Mutating a minibinder against pyridoxamine 5'-phosphate oxidase

The target is pyridoxamine 5'-phosphate oxidase from Actinomycetes.

Target sequence: MPTRLLDLLNAPNPCLIATTNPDGSPQMTQTWVDTDGKHVLINTVQGFRKLRNIERDPRVAVSILDGADPSTYYSLAGTVISMDTEGARESIDRIAEKYTGKPYQNYGGGEQVRVLLTIRVDRIIHAPWH

Starting binder: SAAERRAARIRELVPEVHSEAKRRIDRIKDPAKRRKLKKELQDVANDINEDSYMGVIPEHLVGKLLRVFRKVLAQ

A model of the two together, with the target as the first chain:
């Protein structure tokens, strides 16, 4: 991955993920994002619509923007290559600390099983100038 | 700001409504009604958590939670 893309993924920048509903229409949500240096990492929950969509069709689109300058952005075509529960709670707490300064808070209530999505970047559709 | 204070009150209220709904559902004797309402409550909690961002809960989902709570109170 380009160094500039890694810098955006490592900082608390706005991110959007698009998944495909059963009828072919897109679902888009704002989400937090991370990286392991090779992949885009997104943390979600069992039972979320985006995860159900990915289980059926692992193709996703990801947008990551510089929060200070949104014209600096990447648009990515990707594939979810793994969905892991092990370590996912630790991952969301680390990501929440990055974005909010605190561990993750469950605002809606109820039980959650966290799932870490590992996304292979298949194509960079848009990259910022320099 | 007034909007930030409203968002904070909603963030405090939503977990309390969820917890109370869950306690009441757990006391429902009819297993079919209990399972149905438990699923409805879990579904709205998932919607809230999926569609909230930076601690801002969409108002239409607060409304959805309150409608589930009303069903629970009617039991």
């Amino acid at each position: 991955m380009p160094t500039r893309l890694l810098d955006l993924l490592n900082a608390p920048n706005p991110c959007l993920i698009a998944t495909t509903n059963p009828d072919g229409s897109p679902q888009m949500t704002q989400t937090w994002v991370d990286t392991d240096g090779k992949h885009v990492l997104i943390n979600t929950v069992q039972g979320f619509r985006k995860l159900r969509n990915i289980e059926r069709d692992p193709r996703v689109a990801v947008s990551i923007l510089d929060g200070a300058d949104p014209s600096t952005y990447y648009s990515l075509a990707g594939t979810v290559i793994s969905m892991d529960t092990e370590g996912a709670r630790e991952s969301i707490d680390r990501i929440a600390e990055k974005y909010t300064g605190k561990p993750y808070q469950n605002y809606g209530g109820g039980e959650q099983v966290r799932v870490l999505l590992t996304i292979r970047v298949d194509r960079i559709i848009h990259a910022p100038w320099h | 700001s007034a909007a930030e204070r409203r968002a904070a009150r909603i963030r405090e209220l939503v977990p309390e409504v969820h917890s109370e709904a869950k306690r009441r559902i757990d006391r429902i004797k009819d297993p079919a009604k209990r399972r149905k309402l438990k699923k409805e409550l879990q579904d709205v909690a998932n919607d809230i958590n999926e569609d909230s961002y930076m601690g801002v809960i969409p108002e239409h989902l607060v409304g959805k939670l309150l409608r589930v709570f009303r069903k629970v109170l009617a039991q």

Every structure and binding outcome here is a computed prediction, with no measurement behind it.

Problem: Would V to H at position 14 plus I to Y at position 57 help or hurt the starting binder, our baseline?

Solution: Hurt it, by prediction. The binder's V14, on helix 1, rests against target G108, and its loop residue I57 grazes target Y107. The variant cannot be placed reliably, so crowding by the larger rings is only a guess.

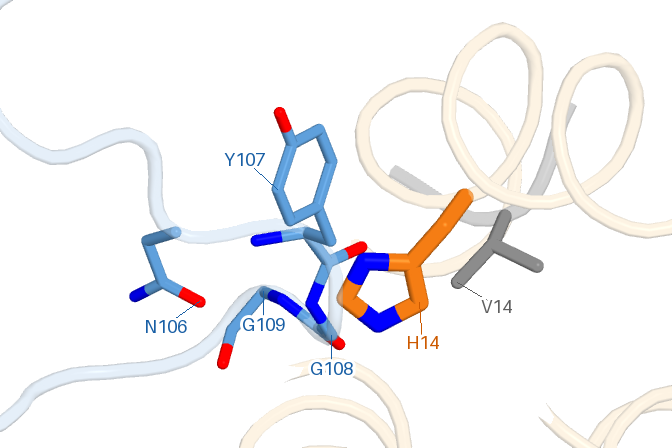
V to H at position 14, overlaid on the baseline pose near target N106 to G109, with the old side chain gray, the new orange and the target blue. Here and below, any dashes link polar atoms that lie close in one sampled model; the discussion ignores those that don't recur across predictions.

Problem: True or false: R to H at position 11 with E to D at position 50 would favor binding.

Solution: False; it is predicted to disfavor binding. The binder's R11 lies against target Y107. Its E50, on helix 2, hydrogen bonds to target Q27 and the backbone of R49 and K50, and forms a salt bridge with that lysine. Aspartate keeps the charge but may lack the reach, though no dependable pose emerges to check this.

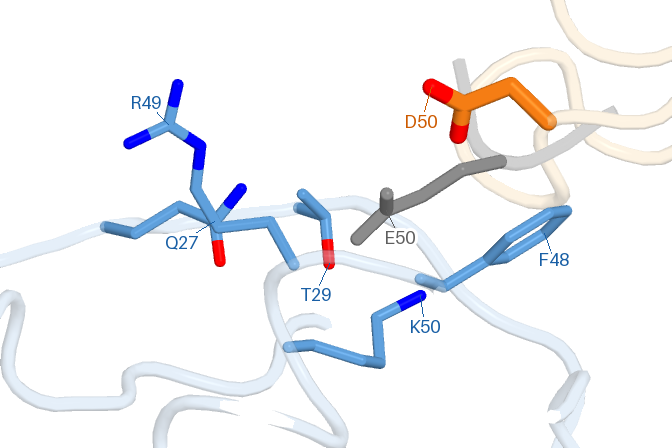
E to D at position 50, near target Q27, R49 and K50.

Problem: Suppose we change D to Y at position 51 and F to Y at position 69. Is that an upgrade?

Solution: Yes, a large predicted upgrade, and the new baseline. D51 only brushes target T29, whereas Y51 packs against it and hydrogen bonds to target Q27. The binder's M54 and I57 also gain contact with target Y99 and Y107, respectively. Position 69 makes no lasting contact, so Y51's ring and hydroxyl are the likelier cause, though the trial cannot separate the mutations.

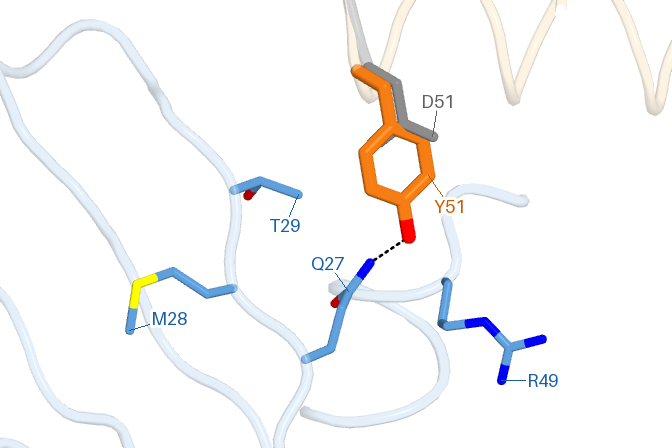
D to Y at position 51, near target Q27 and T29.

Problem: Do R to Y at position 11, H to E at position 18 and E to T at position 50 improve recognition of the target?

Solution: No, predicted recognition worsens greatly. Besides R11 and E50, this trial replaces the binder's H18, which lies along target G109 and G110 and bonds to the latter's backbone. Losing several anchors plausibly hurts, but the variant's placement is too uncertain to say which matters most.

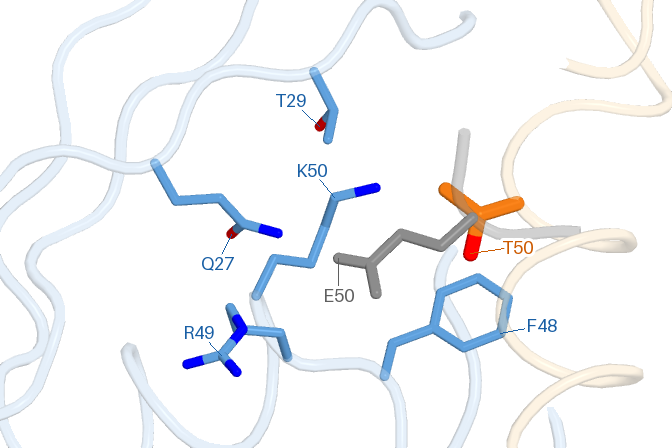
E to T at position 50, overlaid on the baseline pose near target Q27, R49 and K50.

Problem: Do P to M at position 15, N to A at position 49 and Y to D at position 53 reduce binding?

Solution: Yes, predicted binding falls sharply. The binder's N49 hydrogen bonds to target N106 and the backbone of Y107 and G108, which alanine's methyl cannot do. D53 trades tyrosine's packing across target Q30, T31 and W32 for a hydrogen bond to T31. New packing of M15 against target Y107 does not compensate.

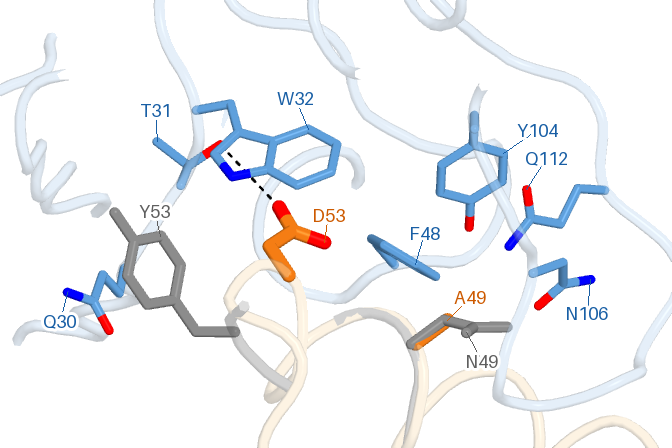
N to A at position 49 and Y to D at position 53, near target T31, W32, F48 and N106.

Problem: Would A to T at position 45 plus E to Q at position 50 weaken the binder's hold on the target or strengthen it?

Solution: Weaken it greatly, as modelled, with no trustworthy pose. Glutamine keeps E50's length but drops the charge that complements target K50, while threonine adds bulk where A45 skims target G108 and G109. Either could be responsible.

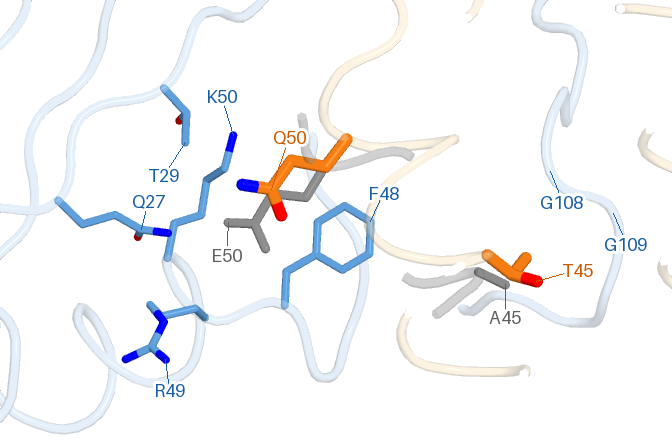
E to Q at position 50 and A to T at position 45, near target K50, G108 and G109.

Problem: True or false: E to V at position 50 with Y to W at position 51 would favor binding.

Solution: False; it strongly disfavors predicted binding. Both original residues hydrogen bond to target Q27. Valine has no polar side chain and tryptophan lacks tyrosine's hydroxyl, so that network probably suffers, although the new contacts cannot be established.

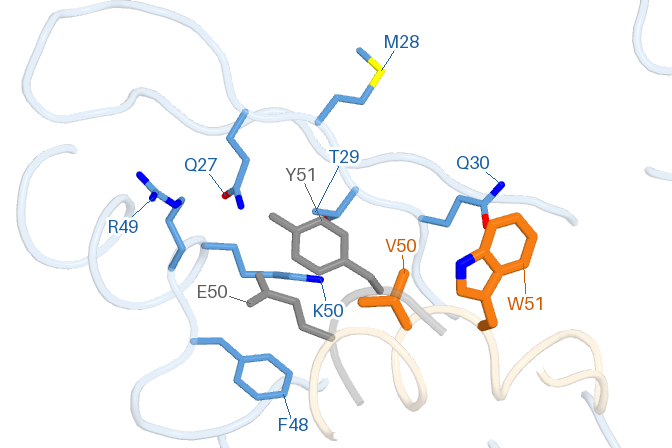
E to V at position 50 and Y to W at position 51, near target Q27, T29 and K50.

Problem: Suppose we change L to F at position 13, S to G at position 19 and S to T at position 52. Is that an upgrade?

Solution: Yes, a predicted upgrade, and all three join the baseline. Positions 13 and 19 make no stable target contact, and T52 just reaches target Y107. The binder's N49 gains a bond to the backbone of target G109, perhaps through a subtle change in fit.

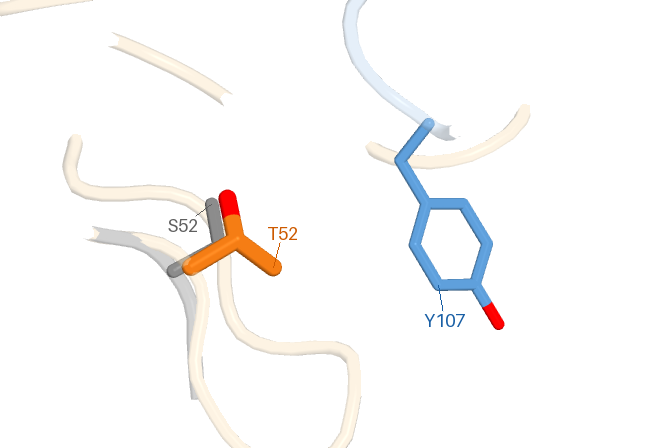
S to T at position 52, near target Y107.

Problem: Do A to P at position 2, A to E at position 32 and A to S at position 45 improve recognition?

Solution: No; predicted recognition is about the same, and the baseline stays. Positions 2 and 32 do not engage the target. S45 adds a hydrogen bond to the backbone of target G108, whose benefit may be offset by taking a hydroxyl out of water.

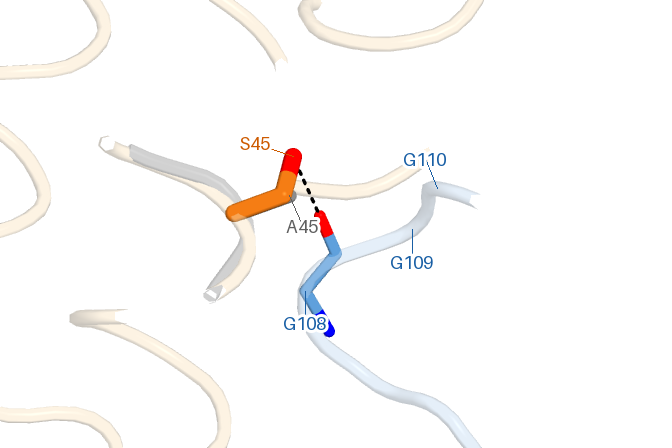
A to S at position 45, near target G108, G109 and G110.

Problem: Do P to K at position 15, H to F at position 18 and N to D at position 49 reduce binding?

Solution: Yes, computed binding drops steeply. K15 loses a faint touch on target Y107, and F18 loses histidine's bonds to the backbone of target G108 and G110. D49 still meets target F48 but forfeits the bonds to target N106 through G109, probably because aspartate lacks asparagine's hydrogen bond donor.

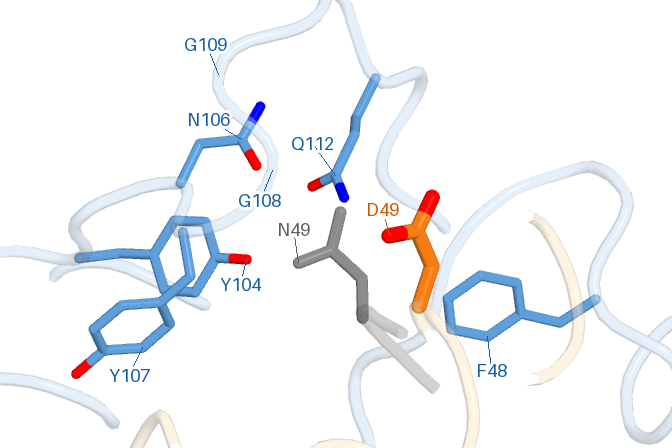
N to D at position 49, near target F48 and N106 to G109.

Problem: With R to K at position 11 plus Q to H at position 42, would the design bind less tightly or more tightly?

Solution: Far less tightly, in the prediction. K11 preserves the packing against target Y107, but H42 loses glutamine's contact with target G110 and its bond to the E111 backbone. The binder's H18 also loses its bond to G110, suggesting a looser hold on this loop.

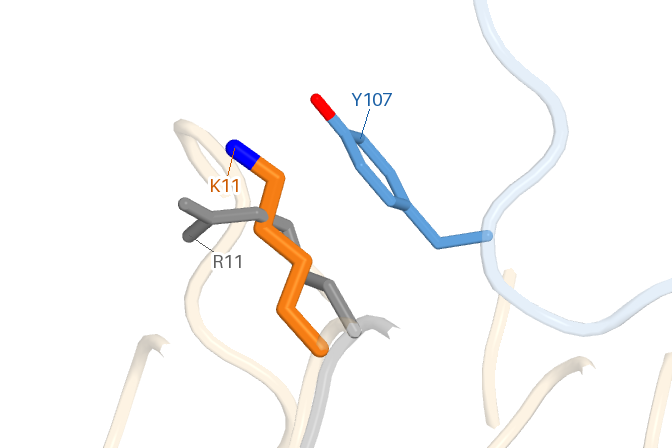
R to K at position 11, near target Y107.

Problem: True or false: A to M at position 45 with M to Y at position 54 would favor binding.

Solution: False; expected binding is much weaker. Y54 retains methionine's contacts with target W32 and Y99 and adds T100. However, M45 loses alanine's light contact with the target's glycines, and the binder's H18 and Q42 lose their bonds to target G110 and E111. Methionine may be too bulky beside that loop.

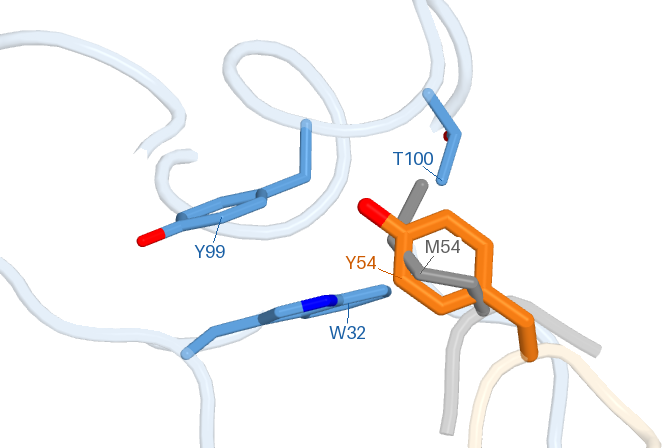
M to Y at position 54, near target W32, Y99 and T100.

Problem: Suppose we change P to K at position 15, E to R at position 16 and L to F at position 37. Is that an upgrade?

Solution: Yes, a computed upgrade, which becomes the baseline. None of the new residues holds a target contact, so the interface does not explain it. Removing proline may steady helix 1. K15 also appears in an earlier losing trial, which points to its companions, F18 and D49, as the trouble there.

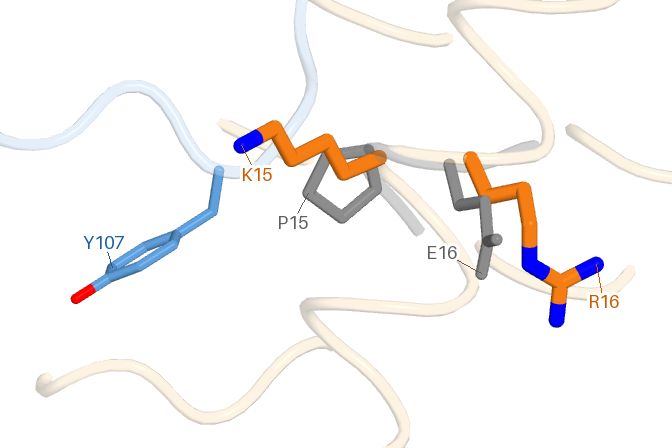
P to K at position 15 and E to R at position 16, with target Y107.

Problem: Do Q to I at position 42 and N to A at position 46 improve recognition?

Solution: No, modelled recognition worsens greatly. Nonpolar I42 loses the contacts with target G110 and E111, and the shorter A46 scarcely reaches target F48. The binder's H18 also loses its hold on target G108 through G110.

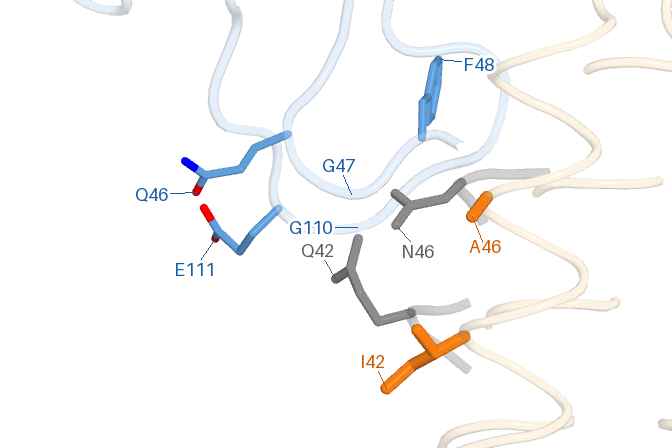
N to A at position 46 and Q to I at position 42, near target F48, G110 and E111.

Problem: Do N to W at position 49, Y to F at position 53 and M to L at position 54 reduce binding?

Solution: Yes, the predicted loss is large, and the binder shifts. W49 still touches target F48 and G108 but makes none of asparagine's hydrogen bonds, while L54 only grazes target W32. F53 keeps tyrosine's packing partners, making it the least likely culprit.

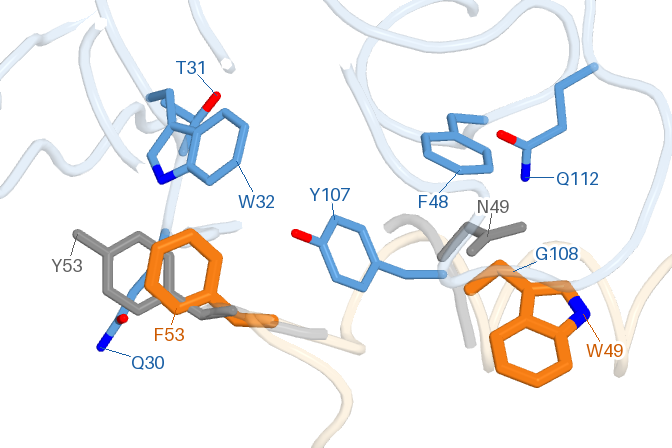
N to W at position 49 and Y to F at position 53, near target Q30, W32, F48 and G108.

Problem: Would N to H at position 46 plus I to V at position 48 give a weaker binder or a stronger one?

Solution: A far weaker one, by prediction. H46 exchanges packing against target F48 for contact and a backbone bond with target G47. The smaller V48 no longer reaches target G108, and the binder's H18 loses its grip on the same loop.

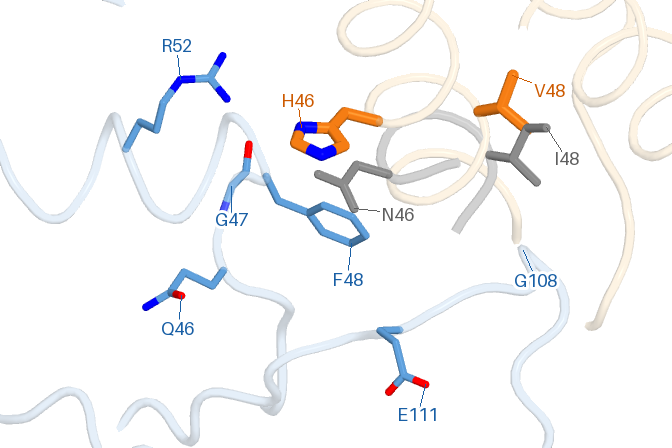
N to H at position 46 and I to V at position 48, near target G47, F48 and G108.

The best design carries F13, K15, R16, G19, F37, Y51, T52 and Y69. It is predicted to bind far better than the start, with a confidently modelled interface.

Final binder: SAAERRAARIREFVKRVHGEAKRRIDRIKDPAKRRKFKKELQDVANDINEYTYMGVIPEHLVGKLLRVYRKVLAQ

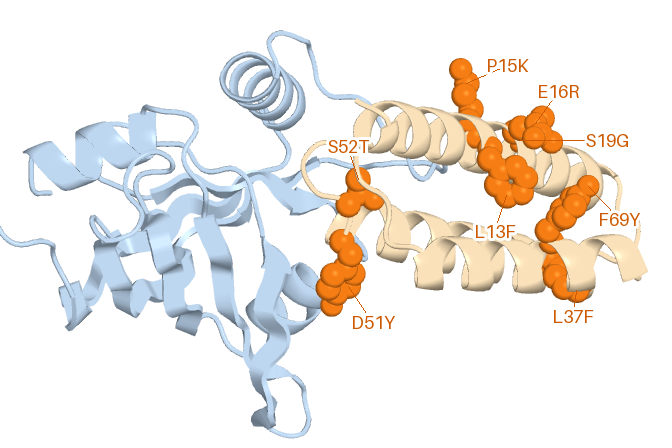
The final complex, target pale blue and binder pale orange, with mutated side chains as orange spheres.

The predictions favor a binder that hydrogen bonds to the backbone of the target's glycine-rich loop, N106 to E111. The binder's H18, Q42 and N49 do this, supported by R11, I48 and a small residue at position 45. Toward target Q27, T29 and F48 to K50, they favor asparagine at binder position 46, glutamate's reach and charge at 50, and tyrosine at 51. An aromatic ring at 53 and methionine at 54 cover the patch around target W32.

The predictions argue against bulk at binder position 45 and against replacing H18, Q42, N46, N49 or E50. Every trial that does so loses, even with similar side chains, although each includes other mutations. They also discourage buying a new contact at the cost of the existing bonds to the target's loop.